The starting design is a 63-residue minibinder that lays two helices against its target, an MmcQ/YjbR family DNA-binding protein from Alphaproteobacteria.

Target sequence: MPSTPEEVRRLAGSLPEVTEGAHNGHPDFRILGRIFATLWVEEERLVLRLSHAQQVEWIEAEPNLFEAVDGAWGRRGWTSLTLWEADEDRLAAALLAAWREVAPAAYDQL

Starting design: VKPKWQKEADEFLDEFEEYLEEDEYILLLILYMEAGATGDDKAFEKYLKKLKKKAKKKRKKRQ

Folding the sequences together gives this model.
């Protein structure tokens, strides 16, 4: 079953200490105030902060699903996920990976 | 071929990322991606100019 923007909101909201905000009508998801994902509802894309290692690995393995954001943002781990190419399990794993990438810094600020 | 506004974004982040508040970082990213999707970089350029001024001011105060 292809993933939907509504599934993103549900799955991200189930992760510890996650809050949802928005900028210019585009939802964003934060762990303790630090962004790890932004959702593009009309485009059916999820943009995630990944480690460089995960970004390279995931794009090589699944190039129809993942693409680096152009320029310096991509070099900082920001990676686009095409929702209709992902099932729920893959989407959940991707959201968790982004959450885990950002979590240490978020918890350290406490 | 990289558009000028993307090159400006690269240079800005390389130099000033540490001076951005989280909400500023998020809005800049959102505007960057909107510019890429629509081909209209006006909102991104306007906000980038504002952030450059604020970031230079913050760097100056830390010195």
């Amino acid at each position: 079953m292809p993933s939907t923007p509504e599934e993103v909101r549900r799955l991200a909201g189930s992760l510890p200490e996650v809050t949802e905000g928005a900028h210019n009508g585009h939802p964003d998801f934060r762990i303790l105030g630090r962004i790890f994902a932004t959702l593009w509802v009309e485009e059916e894309r999820l943009v995630l902060r990944l480690s460089h290692a995960q970004q390279v690995e995931w794009i090589e393995a699944e190039p129809n699903l993942f693409e680096a954001v152009d320029g310096a943002w991509g070099r900082r781990g920001w990676t686009s996920l095409t929702l209709w190419e992902a099932d729920e399990d893959r989407l959940a794993a991707a959201l968790l990976a982004a959450w885990r990438e950002v979590a240490p810094a978020a918890y350290d600020q406490l | 071929v990289k558009p000028k506004w993307q090159k400006e974004a690269d240079e800005f982040l390389d130099e000033f990322e540490e001076y951005l508040e989280e909400d500023e970082y998020i809005l800049l990213l959102i505007l960057y991606m909107e510019a890429g999707a629509t081909g209209d970089d006006k909102a991104f350029e306007k906000y980038l100019k504002k952030l450059k001024k604020k970031a230079k001011k913050k760097r100056k105060k830390r010195q």

Helix 1 of the binder runs past target Ala72 and Trp73 and offers acidic side chains to target Arg75 and Arg76. Helix 2 covers a largely aromatic surface formed by target His23, His26, Ile35, Trp40, Trp73 and Trp78. No binding measurements enter this account; every structure and effect is a prediction. Each design mutates the best binder so far, the parent sequence, and is compared with it.

## Design 1: Glu22Gln

Glu22, in helix 2, rests against target Arg34 and Ile35 and hydrogen-bonds to the Ile35 backbone. Glutamine is predicted to be tolerated, with no real change, and the parent stays. Gln22 keeps the hydrogen bond and the Arg34 contact, suggesting that neither needs a negative charge.

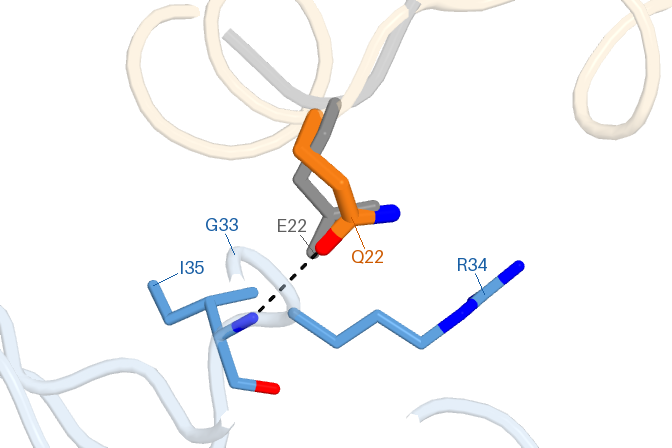
Glu22Gln beside target Arg34 and Ile35, with the old side chain gray, the new one orange and target residues blue. These views use one predicted model apiece and draw its polar contacts as dashes; only those that persist from model to model count as bonds in the text.

## Design 2: Leu31Glu

Leu31, also in helix 2, only grazes target Asn24. Computed binding holds steady with glutamate, so the mutation is not adopted. Glu31 hydrogen-bonds to Asn24, but binder Tyr32 loses its bond to the backbone of target Asp70, and the two changes may cancel.

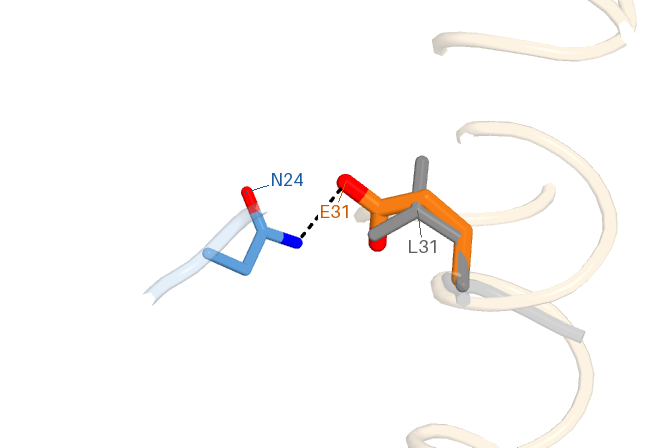
Leu31Glu near target Asn24.

## Design 3: Ile26Val and Leu29Lys

In helix 2, Ile26 touches target His23 and Ile35, while Leu29 lies against target Trp73 and Trp78. Computed binding goes down, and the pair is dropped. Both positions keep their partners, and Lys29 adds a hydrogen bond to target Thr38. Burying a charge beside the tryptophans may cost more than that bond returns, though neither mutation is tested alone.

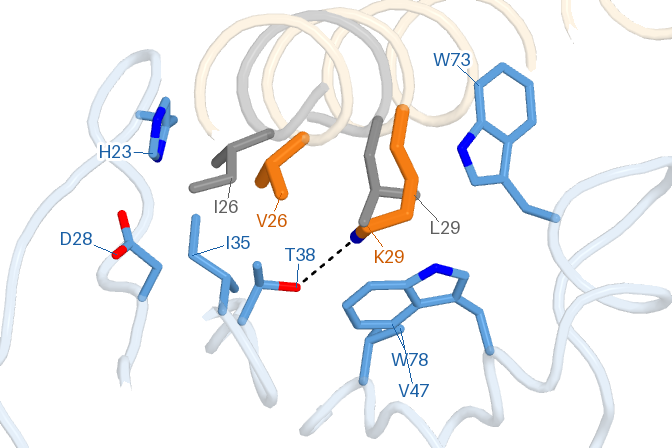
Ile26Val and Leu29Lys among target His23, Ile35, Thr38, Trp73 and Trp78.

## Design 4: Glu22Val and Tyr25Arg

Glu22 holds the backbone of target Ile35; nearby Tyr25 contacts target Trp73 and Trp78 and hydrogen-bonds to the latter. The combination is predicted to be severely damaging and is discarded. Both new side chains make only glancing contact. Losing the hydrogen bonds and the aromatic packing together probably explains the fall.

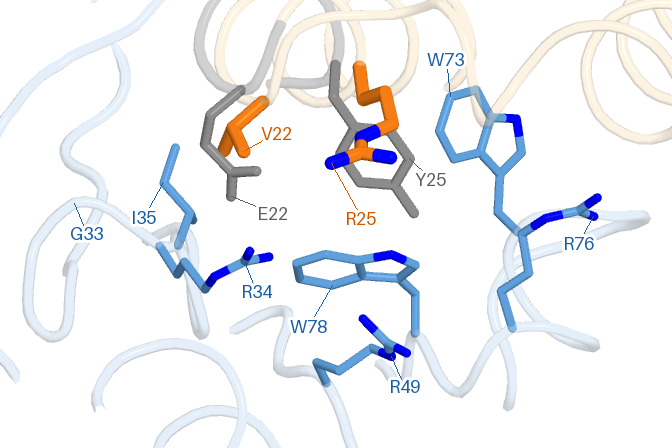
Glu22Val and Tyr25Arg with target Ile35, Trp73 and Trp78.

## Design 5: Gln6Lys

Gln6, early in helix 1, hardly reaches target Asp70. With lysine, computed binding goes up, and this design becomes the parent sequence. Lys6 forms a salt bridge with Asp70, while binder Tyr32 shifts its hydrogen bond from that residue's backbone to its side chain. A long, positive side chain seems well matched to this acidic loop residue.

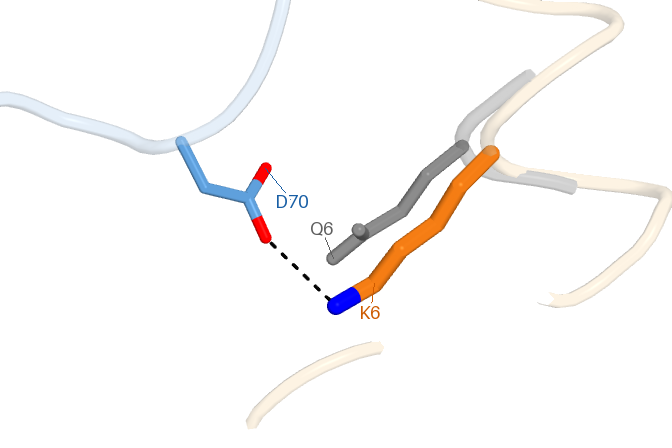
Gln6Lys next to target Asp70.

## Design 6: Tyr32Arg

Tyr32, in helix 2, hydrogen-bonds to target Asp70 and leans on both it and Trp73. Arginine is predicted to be damaging, so tyrosine stays. Arg32 does form a salt bridge with Asp70, bonds to its backbone and touches Trp73. With binder Lys6 already there, another positive charge may add too little to make up for the lost ring.

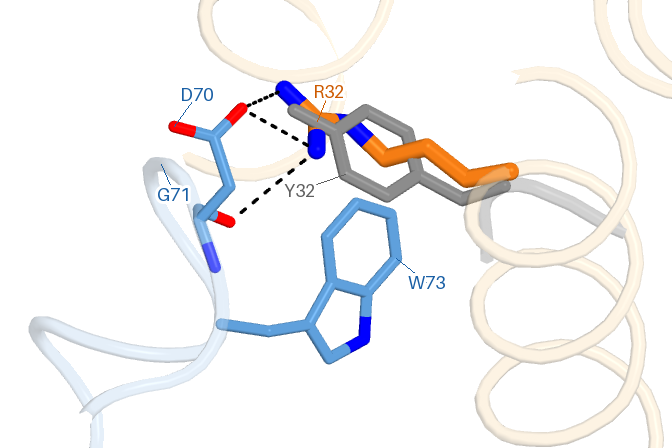
Tyr32Arg beside target Asp70 and Trp73.

## Design 7: Glu17Asp and Ile26Ala

Glu17, in helix 1, lies along target Arg76 and forms a salt bridge with it; Ile26 meets target His23 and Ile35. Shortening both sends computed binding down, and neither mutation is kept. Asp17 retains the bridge but not the packing, and Ala26 has the same neighbors with less surface to offer. Looser packing at either site could be responsible.

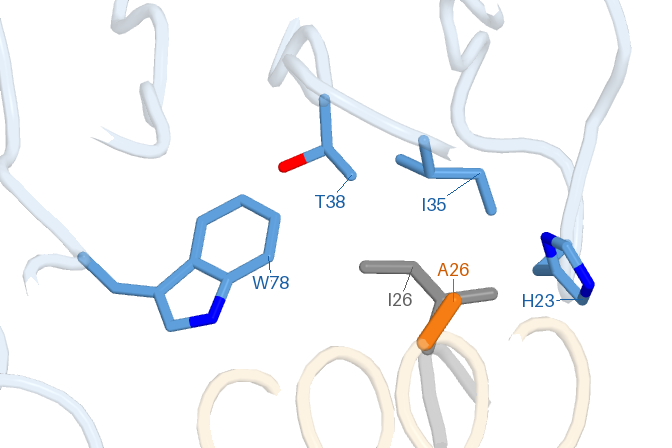
Ile26Ala near target His23 and Ile35.

## Design 8: Lys6Leu, Asp14Ala and Leu28Phe

In helix 1, Lys6 pairs with target Asp70, and Asp14 with target Arg75 and Arg76. Leu28, in helix 2, touches target Trp73. The set is predicted to be damaging, and the parent stands. Leu6 contacts target Gly71, Ala14 merely brushes Arg76, and Phe28 stays on Trp73. The lost salt bridges are the likeliest cause, even though binder Asp10 picks up Arg75.

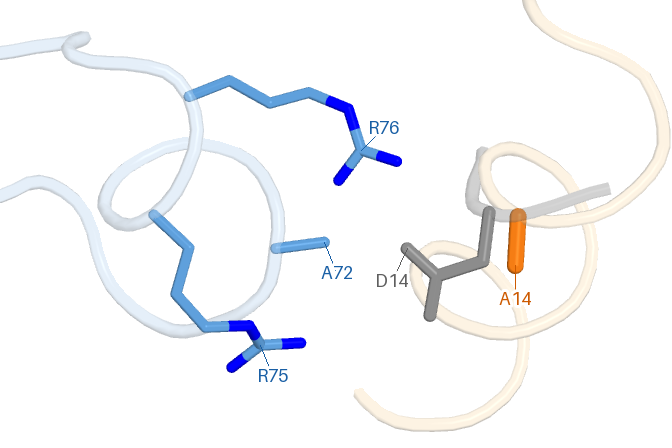
Asp14Ala facing target Arg75 and Arg76.

## Design 9: Leu13Ile, Ile26Val and Ile30Val

Leu13, in helix 1, sits against target Ala72, Trp73 and Arg76. In helix 2, Ile26 touches target His23 and Ile35, and Ile30 touches target His26, Thr38 and Trp40. These mutations are predicted to be advantageous, and all three enter the parent sequence.

Ile13 keeps the same neighbors, though a backbone hydrogen bond to Arg76 goes. Val26 also reaches target Trp78, Val30 trades Thr38 for His23, and binder Ala9 now meets Trp73. Slightly trimmed hydrophobic side chains may let the helices settle more closely, but no single mutation can be credited. Val26's presence here also points to Lys29 as the problem in design 3.

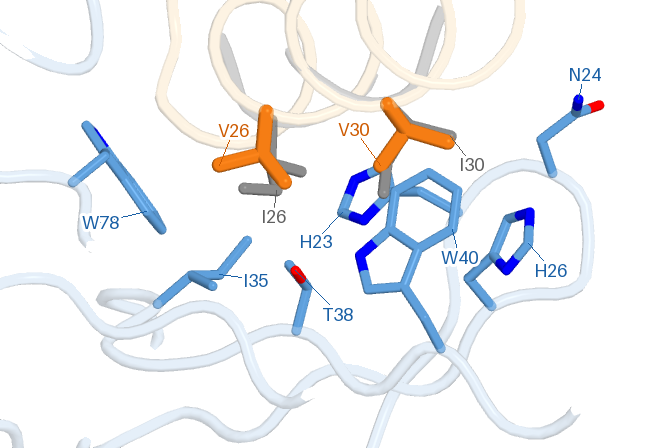
Ile30Val and Ile26Val against target His23, His26, Ile35, Trp40 and Trp78.

## Design 10: Ile13Tyr, Asp14Tyr and Glu34His

Ile13 contacts target Ala72, Trp73 and Arg76, and Asp14 bridges target Arg75 and Arg76. Glu34, in helix 2, hydrogen-bonds to target Asn24 and His26 and touches Trp40. Computed binding goes down sharply, and the design is set aside. Tyr13 retains only Ala72, Tyr14 finds no stable partner, and His34 keeps the bond to His26 but not to Asn24. Binder Asp10 and Glu17 also lose packing, suggesting that the bulky rings unseat helix 1.

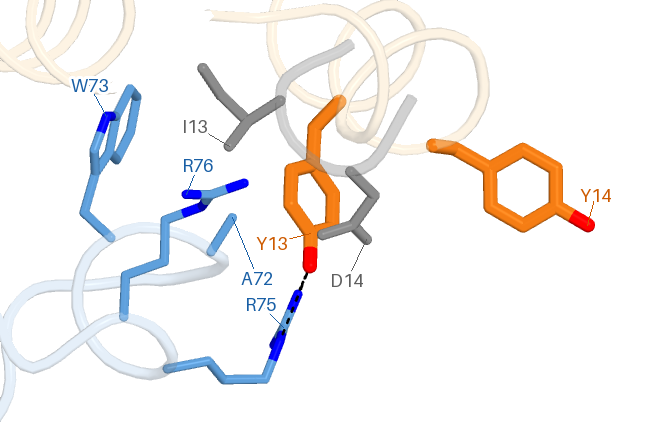
Ile13Tyr and Asp14Tyr near target Ala72, Trp73, Arg75 and Arg76.

## Design 11: Glu22Asp and Leu27Phe

In the current parent, Glu22 has a salt bridge to target Arg49 alongside its contacts with Arg34 and Ile35. Leu27, further along helix 2, touches target His23. Computed binding goes up, and both mutations are carried forward. Asp22 keeps the bond to the Ile35 backbone and bridges both arginines, while Phe27 spans His23 and Asn24. Better charge pairing, broader ring contact or both could account for the gain.

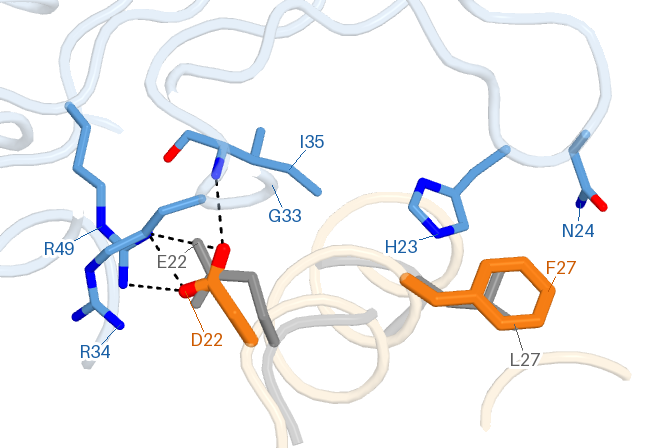
Glu22Asp and Leu27Phe with target His23, Asn24, Arg34, Ile35 and Arg49.

## Design 12: Ala9Gln, Leu28Val and Tyr32Met

Ala9, Leu28 and Tyr32 all border target Trp73, and Tyr32 also hydrogen-bonds to target Asp70. Changing them together is predicted to be highly damaging, so the parent is retained. All three replacements still touch Trp73, and Gln9 even hydrogen-bonds to it, but Met32 lets go of Asp70. That loss, with a poorer fit around the tryptophan, is a plausible cause.

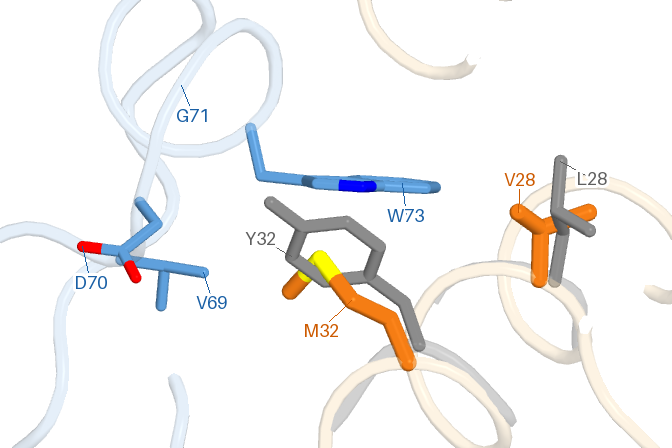
Tyr32Met and Leu28Val near target Asp70 and Trp73.

## Design 13: Ile13Arg, Asp14Tyr and Glu34Thr

Ile13 and Asp14 hold helix 1 against the target stretch from Ala72 to Arg76, while Glu34 bonds to target Asn24 and His26. Computed binding goes down steeply, and nothing is kept. The binder cannot be placed reliably, so contacts offer no explanation. On chemical grounds, adding a positive charge and removing a negative one beside the target's arginines should be unfavorable.

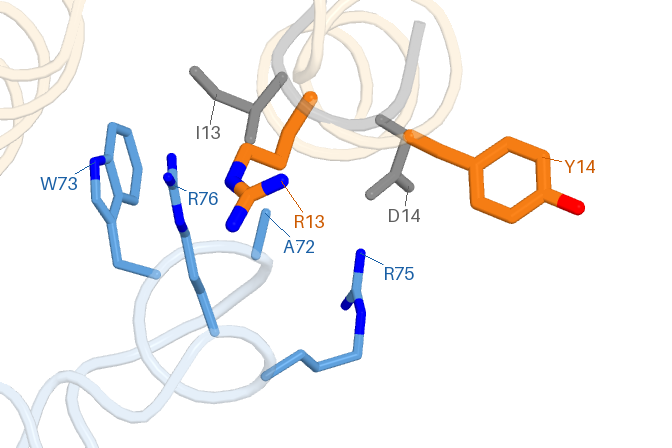
Ile13Arg and Asp14Tyr with target Trp73, Arg75 and Arg76.

## Design 14: Asp22Tyr, Val26Phe and Leu29Thr

Asp22 pairs with target Arg34 and Arg49, Val26 touches target Ile35 and Trp78, and Leu29 lies on target Trp73 and Trp78. The mutations are predicted to be very damaging and are left behind. Tyr22 gives up the salt bridges. Phe26 reaches target His23, Asp28 and Thr38, and Thr29 hydrogen-bonds to Trp73, but both lose Trp78, as does binder Tyr25. The new contacts apparently cannot replace the lost charge pairing and tryptophan packing.

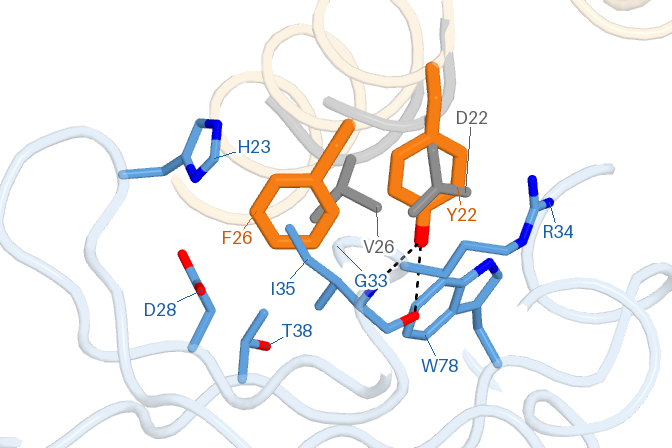
Val26Phe and Asp22Tyr among target His23, Arg34, Ile35, Thr38 and Trp78.

## Design 15: Asp10Asn, Asp14Ser and Glu17Ala

Along helix 1, Asp10 touches target Gly71 and hydrogen-bonds to the Ala72 backbone, while Asp14 and Glu17 supply the salt bridges to target Arg75 and Arg76. Without these acids computed binding goes down, and the parent stays. Asn10 preserves its contacts, Ser14 hydrogen-bonds to Arg75, and Ala17 touches Arg76. Neutral contacts seem a poor substitute for charge pairing here.

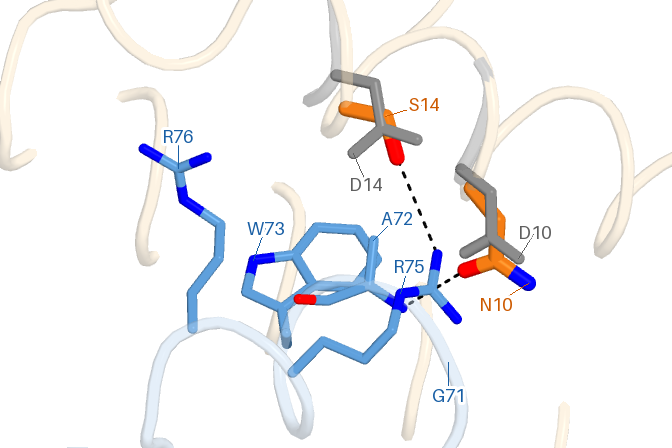
Asp10Asn and Asp14Ser beside target Ala72, Arg75 and Arg76.

## Design 16: Ile13Asn

Ile13 nestles among target Ala72, Trp73 and Arg76. Asparagine is predicted to be damaging and is not adopted. Asn13 loses Arg76, and binder Asp10 no longer rests against target Gly71 and Ala72. This single mutation suggests that a hydrophobic side chain here helps seat helix 1.

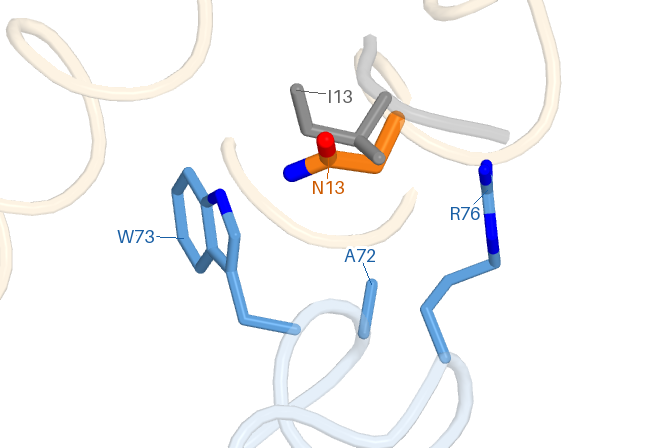
Ile13Asn among target Ala72, Trp73 and Arg76.

## What the target asks of a binder

The best design is design 11, which carries Gln6Lys, Leu13Ile, Glu22Asp, Ile26Val, Leu27Phe and Ile30Val. Its computed binding is far above that of the start, and its interface is modelled with confidence.

Final design: VKPKWKKEADEFIDEFEEYLEDDEYVFLLVLYMEAGATGDDKAFEKYLKKLKKKAKKKRKKRQ

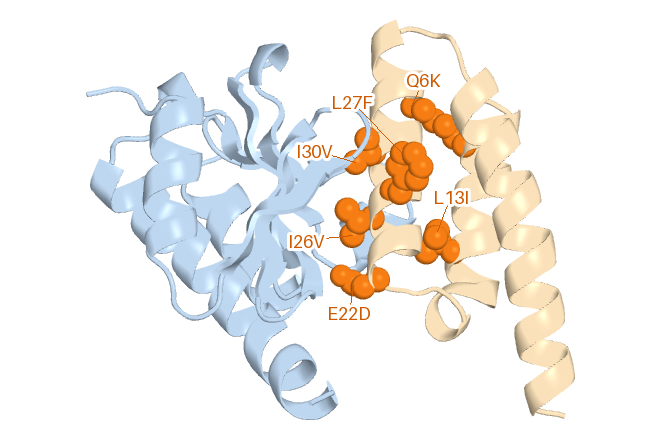
The final complex, with the target pale blue, the binder pale orange and side chains that differ from the start as orange spheres.

The predictions favor a hydrophobic center on the target's aromatic residues. Binder Ile13, Tyr25, Leu28, Leu29 and Tyr32 surround target Trp73, with the tyrosines also bonding to target Trp78 and Asp70. Compact valines fit at binder positions 26 and 30, Phe27 covers target His23, and the untested Met33 lies on target Trp40.

Around that center, they favor complementary polar groups: binder Lys6 for target Asp70, acids at 14 and 17 for target Arg75 and Arg76, Asp22 for target Arg34 and Arg49, and Glu34 for target Asn24 and His26.

They disfavor polar or bulky residues at binder position 13, charged or polar ones at 29, replacing either tyrosine, and stripping the acids from helix 1, although much of this evidence comes from combined mutations. A new hydrogen bond or salt bridge is not expected to help when it comes at the expense of good packing.